# A nanobody against a bacterial DinB-like domain

The nanobody covered a mostly helical surface of its target, a bacterial DinB-like domain-containing protein. That surface included the N-terminus, an acidic patch, and hydrophobic side chains extending toward the C-terminal tail. All structures and binding outcomes here were computed, not measured.

Target sequence: MKIPAIKKLVETQSIEALREAEEQLINEETPSFEIEGADEGEQLTHVFGAIWILNHMGDHNVDFKTALREFTQKVRISIN

Starting nanobody: QVQLQESGGGLVQPGGSLRLSCAASGFTLSDYFSYWVRQAPEKGLEWVSTIGSYGGETYYKESVKGRFTVSRDNAKNTLYLQMNSLKPEDAAQYYCATDKISEGDEDDTYRGQGTQVTVSS

The two are predicted to dock like this:
């Protein structure tokens, strides 16, 4: 899971585009845009991270750096 | 020394069940996203299932949904894949993987050596 890959998705894609890409990856389809990852599993974790960050920024009215920091804490020590 | 060791593969009849295990050492498995991938002969790695950190949201490839269950035992630092209603198309080498967070300048995906699942009619 690479921070630059998540940042690229957050900066270049809408939440709707990311949800569609998640569904496409789950169904063995090719997303309409590039998703970085060593395999489909890492591609999905980048998409999950980007969706979480975008939702968090909107729900809490925080910037990307704040949402990213909270995401990285959540992944390391969080429940869910 | 980070290590992942898969086990529990074998030969099973169609409709049968297997439980794969993935024992982790050198790190705390629940701190990270973990997932199962599989590889059939002459095919690439195919994603199967993902479990999130700690509380563990679970995700499944559509073709295994309802048949496979991913889980984690934090006390044993071990990931599991319960496979029910196995089909010939599920036959593959199964690998567990852990997806560490990085700044993008290091190898951050760990995989074990895999365990073979064979489904014969």
């Amino acid at each position: 899971m690479k921070i630059p890959a998540i940042k690229k998705l957050v900066e270049t894609q809408s939440i709707e585009a990311l949800r569609e890409a998640e569904e496409q990856l789950i169904n063995e389809e090719t997303p309409s845009f590039e998703i970085e990852g060593a395999d489909e599993g890492e591609q999905l974790t980048h998409v999950f991270g980007a969706i979480w960050i975008l939702n968090h920024m909107g729900d809490h009215n925080v910037d990307f750096k704040t949402a990213l920091r909270e995401f990285t804490q959540k992944v390391r020590i969080s429940i869910n | 020394q980070v290590q992942l060791q898969e086990s529990g593969g074998g030969l099973v009849q169609p409709g049968g069940s297997l439980r794969l295990s993935c024992a982790a050492s050198g790190f705390t498995l629940s701190d990270y996203f973990s997932y199962w991938v599989r590889q059939a002969p002459e095919k690439g790695l195919e994603w199967v299932s993902t479990i999130g950190s700690y509380g563990g949201e679970t995700y499944y490839k559509e073709s295994v949904k309802g048949r496979f269950t991913v889980s984690r035992d934090n006390a044993k630092n071990t990931l599991y894949l319960q496979m029910n209603s196995l089909k010939p198309e599920d036959a593959a080498q199964y690998y567990c993987a852990t997806d560490k967070i990085s700044e993008g300048d290091e190898d951050d995906t760990y995989r074990g050596q895999g365990t073979q699942v064979t489904v014969s009619s």

Numbering runs sequentially along each chain, without an antibody scheme. Every substitution was in the binder, and each design was built on and compared with the best so far, called the baseline.

## The loops around the target's termini

The predicted verdict on Asp31Gly/Asp99Arg was reduced binding. In CDR3, binder Asp99 had hydrogen-bonded to target Thr45 and the backbone of target Met1. Arginine may have been too long for that site, but the complex could not be modelled reliably, and the two substitutions were not separated.

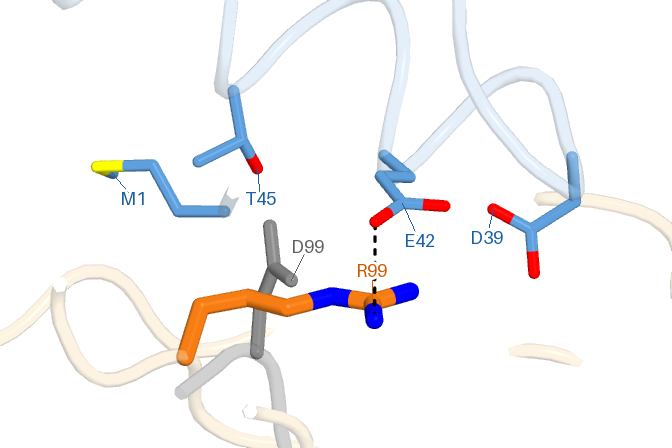
Asp99Arg near target Met1, Asp39, Glu42 and Thr45, with the old side chain gray, the new one orange and target residues blue. Dashes in these pictures mark polar contacts in a single prediction; some don't hold up in repeat predictions, and the text doesn't count them.

Ser53Trp/Ser102Gln was evaluated next and hurt predicted binding. Binder Ser53 had hydrogen-bonded to the backbone of target Lys74 and Val75, while binder Ser102 paired backbone to backbone with target Met1 and Ile3. Such close approaches may favor small residues, though no dependable pose emerged to show it.

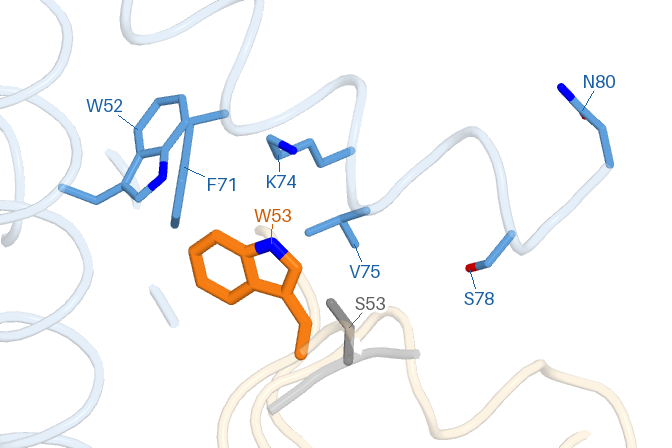
Ser53Trp near target Trp52, Phe71, Lys74 and Val75.

For Asp99Ile/Ser102Lys, modelling indicated severely impaired binding. Isoleucine could not supply the side-chain hydrogen bonds of binder Asp99, and lysine added charge near the target's N-terminus. With the binder's placement uncertain, either could have been responsible.

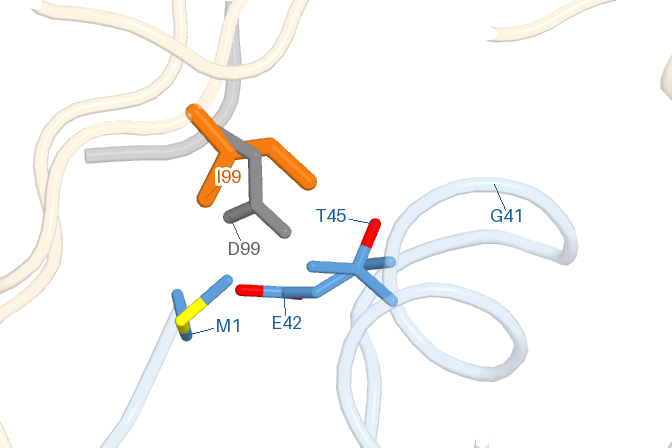
Asp99Ile near target Met1, Gly41, Glu42 and Thr45.

The computed outcome of Gly55Ala/Gly104Asp was a large loss of binding. Binder Gly55 had only grazed target Ser78, as binder Gly104 had target Lys2 and Pro4, so contacts explained little. The design had no reliable pose; perhaps a loop needed glycine's backbone freedom.

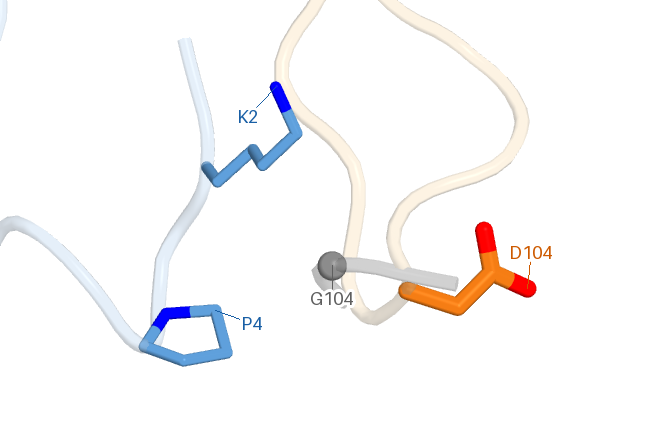
Gly104Asp near target Lys2 and Pro4.

## The hydrophobic face and the neighboring acidic patch

Predicted affinity after Gly52Ile/Asp99Thr stood above that of the baseline. In CDR2, Ile52 packed against target Phe48, where glycine had made no steady contact. Binder Thr99 kept the hydrogen bond to the target Met1 backbone, lost the one to target Thr45, and removed a negative charge near target Glu42. Binder Tyr54 also gained contact with target Trp52 and Phe71. Added packing and reduced repulsion were both plausible causes, and both substitutions were carried forward.

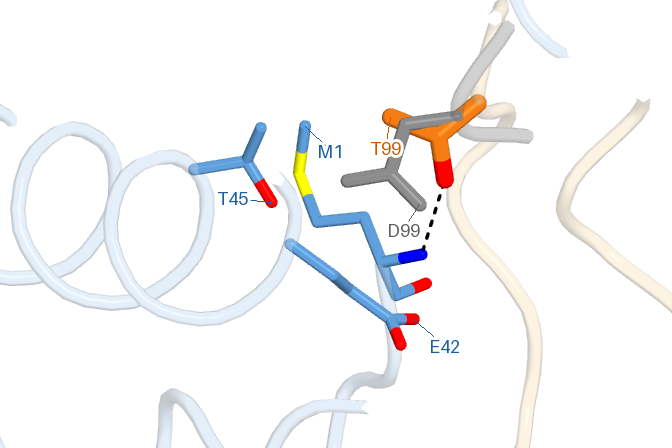
Asp99Thr near target Met1, Glu42 and Thr45.

Given Ile101Phe/Gly104Tyr, the design was expected to bind far more weakly than the new baseline. Binder Ile101 had nestled among target Met1, Ile3, Phe71, Thr72 and Ile77, and phenylalanine kept most of these, exchanging Ile77 for Val75. Binder Tyr104 merely brushed target Lys2. A poorly fitting ring or the lost glycine might have been responsible.

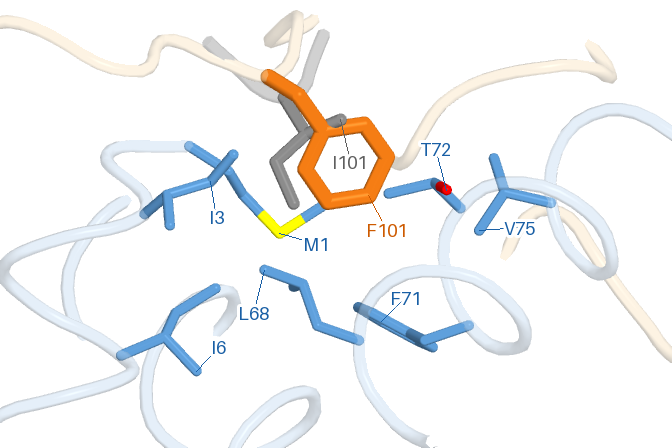
Ile101Phe among target Met1, Ile3, Phe71, Thr72 and Val75.

The verdict on Tyr32Trp/Tyr35Arg was essentially unchanged predicted binding, so neither was kept. In CDR1, residue 32 left target Ile77 for Trp52, Phe71, Lys74 and Val75, while residue 35 traded a hydrogen bond to target Asp39 for a salt bridge. Binder Tyr54 lost its contacts with target Trp52 and Phe71, so gains and losses may have cancelled.

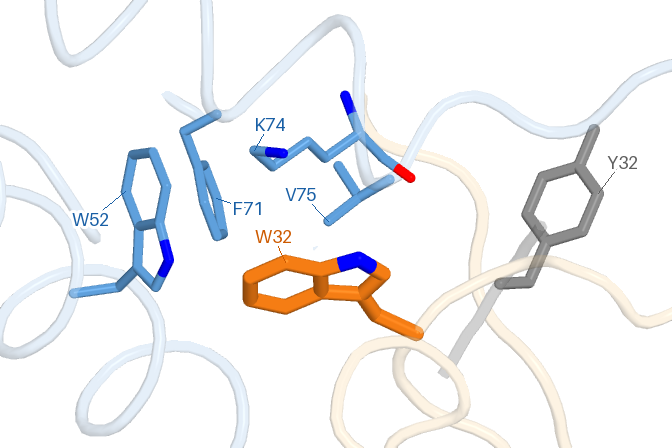
Tyr32Trp near target Trp52, Phe71, Lys74 and Val75, with the old binder laid onto the new pose.

Evaluated alone, Tyr32Ile neither helped nor hurt predicted binding appreciably and was not retained. Isoleucine lay against target Ile77 as tyrosine had, suggesting that this contact did not require an aromatic ring.

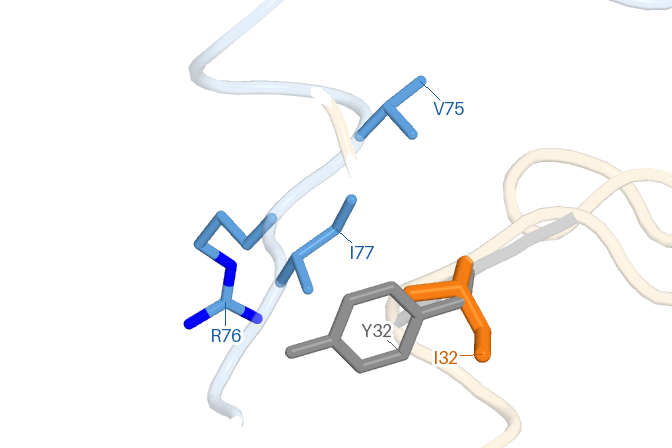
Tyr32Ile near target Val75, Arg76 and Ile77.

Modelling of Tyr35His/Thr99Arg pointed to greatly impaired binding. Binder His35 still touched target Gly41 but lacked tyrosine's hydrogen bond to target Asp39. Binder Arg99 formed a salt bridge with that aspartate while abandoning target Met1 and Thr45. The new charge pair apparently did not repay those losses.

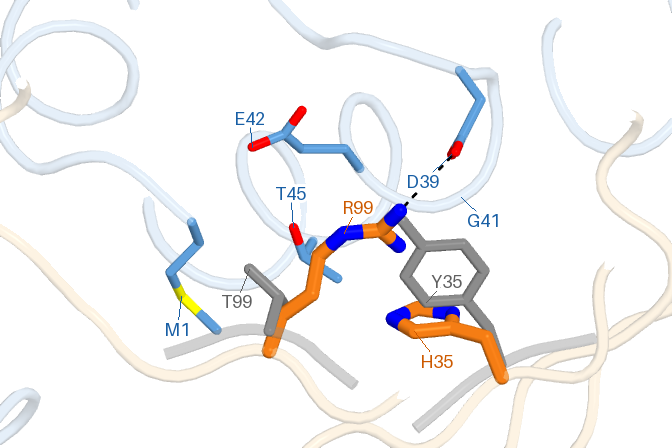
Tyr35His/Thr99Arg near target Met1, Asp39, Gly41, Glu42 and Thr45.

## CDR3 between the target's N-terminus and last helix

Lys100Asn/Ile101Val produced no real change in computed binding, and the baseline stayed. Binder Asn100 preserved the backbone pairing with target Met1, an interaction that needs no particular side chain. The smaller binder Val101 lost target Phe71 and Ile77 but kept Met1, Ile3 and Thr72 and added Val75. Binder Phe33 picked up target Phe71, perhaps compensating.

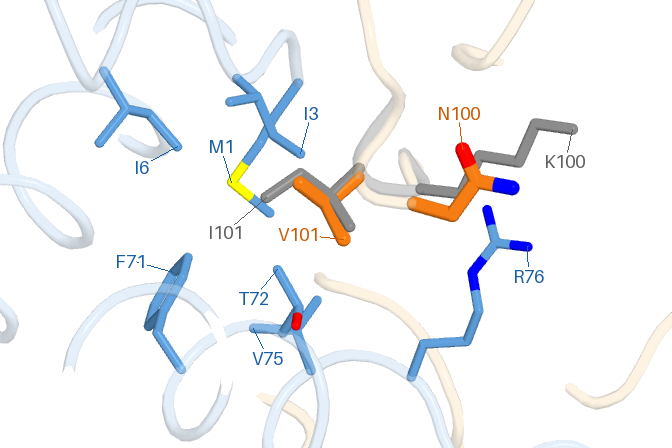
Lys100Asn/Ile101Val near target Met1, Ile3, Phe71, Thr72 and Val75.

After Asp31Gly/Ile101Leu, predicted affinity rose above the baseline's. Binder Leu101 retained the packing against target Met1, Ile3, Phe71 and Thr72, lost Ile77, and hydrogen-bonded through its backbone to target Arg76. Binder Gly31 gave up aspartate's contact with that arginine. Leucine may have fitted better, or glycine may have freed the arginine; both were carried forward.

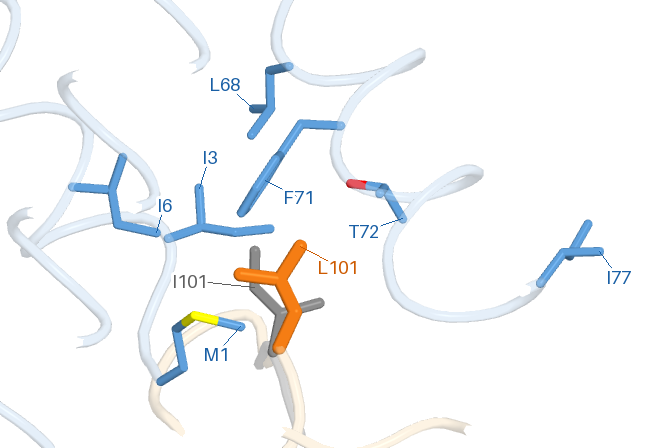
Ile101Leu among target Met1, Ile3, Phe71, Thr72 and Ile77.

With Thr99Arg alone, binding was expected to fall far short of the baseline. Arginine made salt bridges with target Asp39 and Glu42 but lost threonine's hydrogen bond to the target Met1 backbone and its packing against target Thr45. Binder Trp47 also lost its backbone hydrogen bond to target Glu40. A compact fit here appeared to matter more than complementary charge.

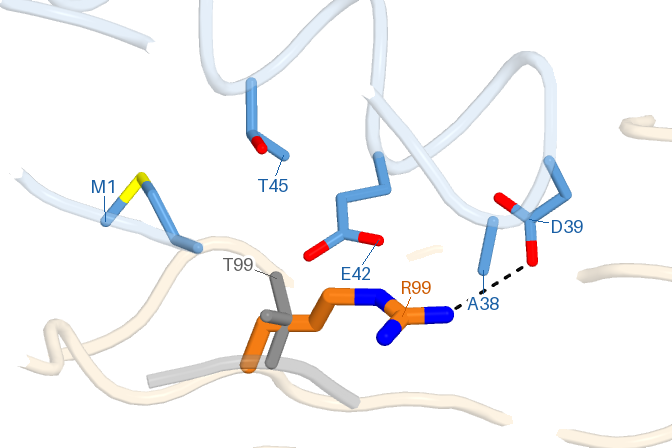
Thr99Arg near target Met1, Asp39, Glu42 and Thr45.

The predicted verdict on Thr50Leu/Leu101Gln was sharply reduced binding. Of leucine's partners, binder Gln101 kept only target Thr72, consistent with a polar amide being ill suited to a hydrophobic pocket. Binder Leu50 packed against target Phe48, which threonine had scarcely reached, but binder Phe33 lost that contact. Either substitution could therefore have contributed.

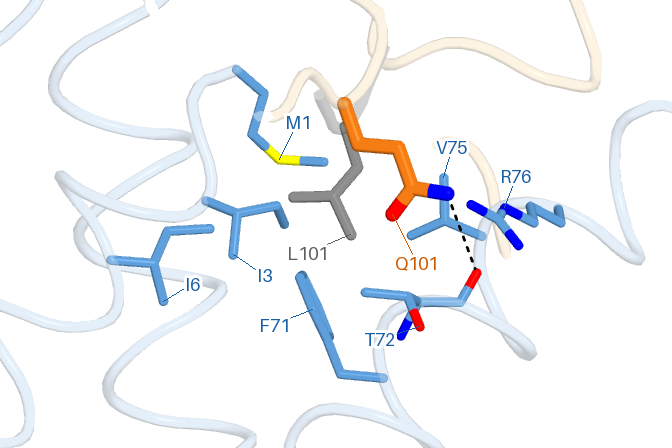
Leu101Gln near target Met1, Ile3, Phe71, Thr72 and Arg76.

On evaluation, Lys100Arg helped predicted binding and joined the baseline. The backbone pairing with target Met1 persisted, the new side chain lay near the like-charged target Arg76, and binder Thr109 lost a hydrogen bond to target Glu42. These contacts did not explain the gain.

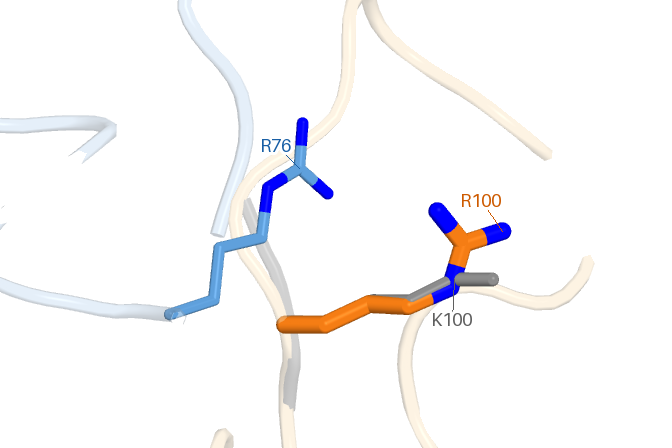
Lys100Arg beside target Arg76.

## CDR1 and CDR2 along the target's helices

For Tyr35Ile, the model returned severely impaired binding. Binder Tyr35 had hydrogen-bonded to target Asp39 and rested against both it and target Gly41. The design gave no trustworthy pose, but isoleucine lacks tyrosine's reach and hydroxyl, a likely reason for the loss.

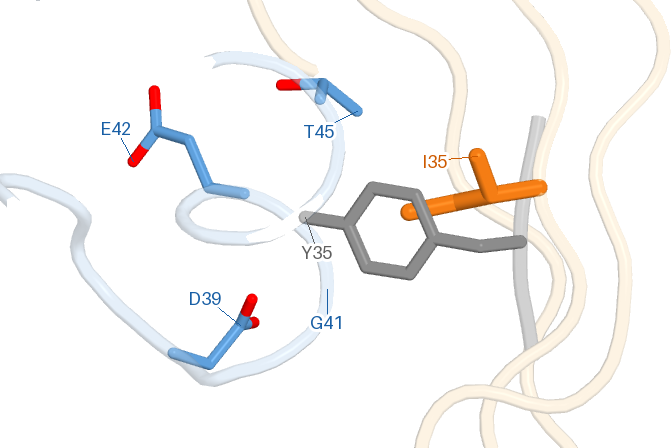
Tyr35Ile near target Asp39, Gly41, Glu42 and Thr45.

The outcome of Thr50Ser/Tyr54Thr was a large predicted loss of binding. Binder Tyr54 had covered target Phe71, Lys74 and Val75, whereas binder Thr50 only skimmed target Phe48. Neither smaller replacement held a steady contact. Losing the ring seemed the likelier cause, although it was not tested alone.

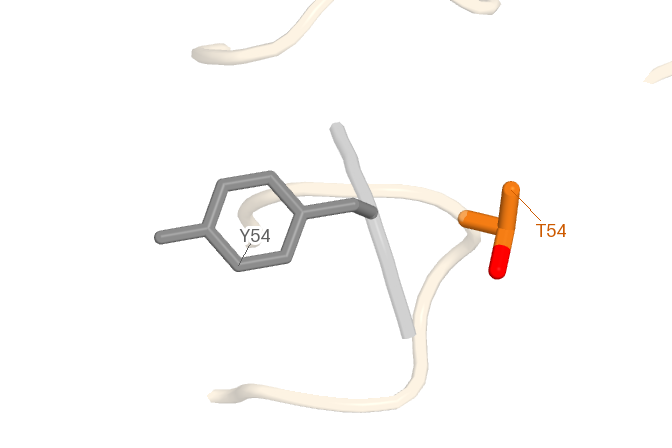
Tyr54Thr, with the old binder laid onto the new pose and no target residue close enough to draw.

## CDR3 along the target's N-terminal segment

Computed affinity after Glu103Arg/Gly104Phe stood far below that of the baseline. Binder residue 103 remained at the fringe of target Ile3 and Pro4, and binder Phe104 lost glycine's faint contacts. Such small changes did not account for the result, though the loop may have depended on glycine for its shape.

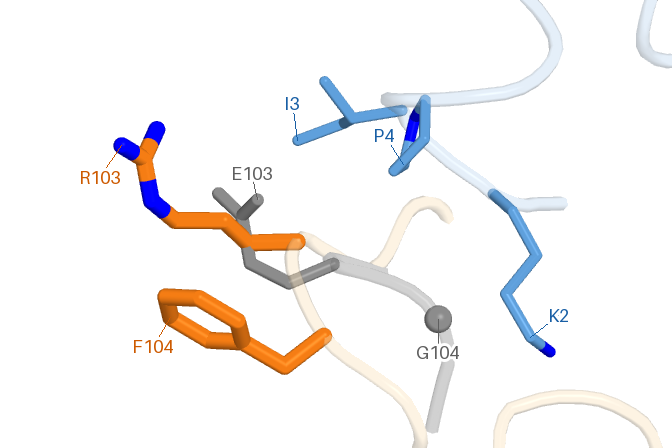
Glu103Arg/Gly104Phe near target Lys2, Ile3 and Pro4.

Given Thr99Arg/Glu103Tyr, binding was expected to trail the baseline by a wide margin. Binder Arg99 again bridged to target Asp39 and Glu42 while losing the Met1 hydrogen bond and the Thr45 contact. Binder Tyr103 gained packing against target Ile3, apparently too little to offset a substitution already unfavorable alone.

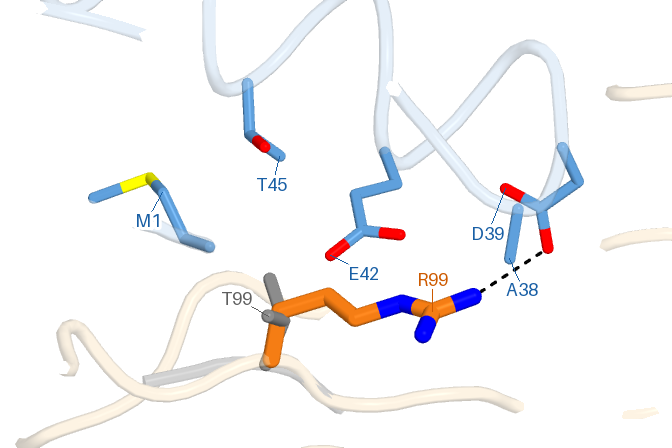
Thr99Arg near target Met1, Ala38, Asp39, Glu42 and Thr45.

The modelled verdict on Arg100Gly/Ser102Gly was greatly reduced binding. Both positions lost their backbone pairing with the target's N-terminal segment, and binder Leu101 lost target Phe71. Glycine can form the same backbone bonds, so added flexibility may have let the loop slip, despite new contacts with the target's tail.

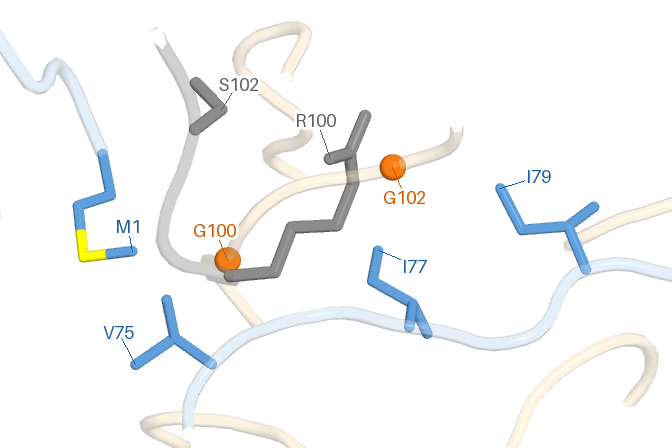
Arg100Gly/Ser102Gly near target Met1, Val75, Ile77 and Ile79, with the old binder laid onto the new pose.

## The whole interface

The best design carried Asp31Gly/Gly52Ile/Asp99Thr/Lys100Arg/Ile101Leu. Its interface was modelled with confidence, and it was predicted to bind far better than the starting nanobody.

Final sequence: QVQLQESGGGLVQPGGSLRLSCAASGFTLSGYFSYWVRQAPEKGLEWVSTIISYGGETYYKESVKGRFTVSRDNAKNTLYLQMNSLKPEDAAQYYCATTRLSEGDEDDTYRGQGTQVTVSS

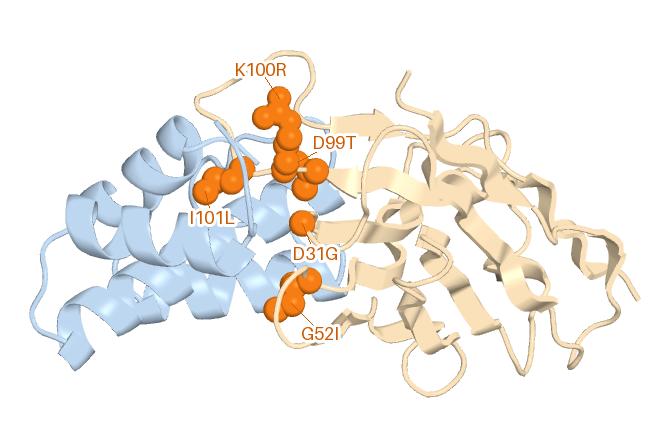
The final complex, with the target pale blue, the binder pale orange and side chains that differ from the start as orange spheres.

The predictions favored a CDR3 that paired with the backbone of target Met1 and Ile3 through binder positions 100 and 102. They preferred compact, neutral threonine at 99, arginine over lysine at 100, and an aliphatic side chain such as leucine at 101, facing target Met1, Ile3, Phe71 and Thr72.

Elsewhere, they favored binder Tyr35 reaching target Asp39, an aromatic at binder 54 against the target's last helix, and hydrophobic cover for target Phe48 from binder Phe33, Ile52 and Tyr59. Binder position 32 was tolerant. The packing of binder Trp47 and the salt bridges from binder Lys61 to target Glu28 and binder Asp108 to target Lys2 persisted, but those binder residues were never varied.

The clearest things to avoid were arginine at binder 99, despite its salt bridges, and isoleucine at 35. The predictions also disfavored designs that placed phenylalanine or glutamine at 101, shrank Tyr54, or replaced Ser102 or Gly104, although each of these binder changes was seen only alongside another substitution.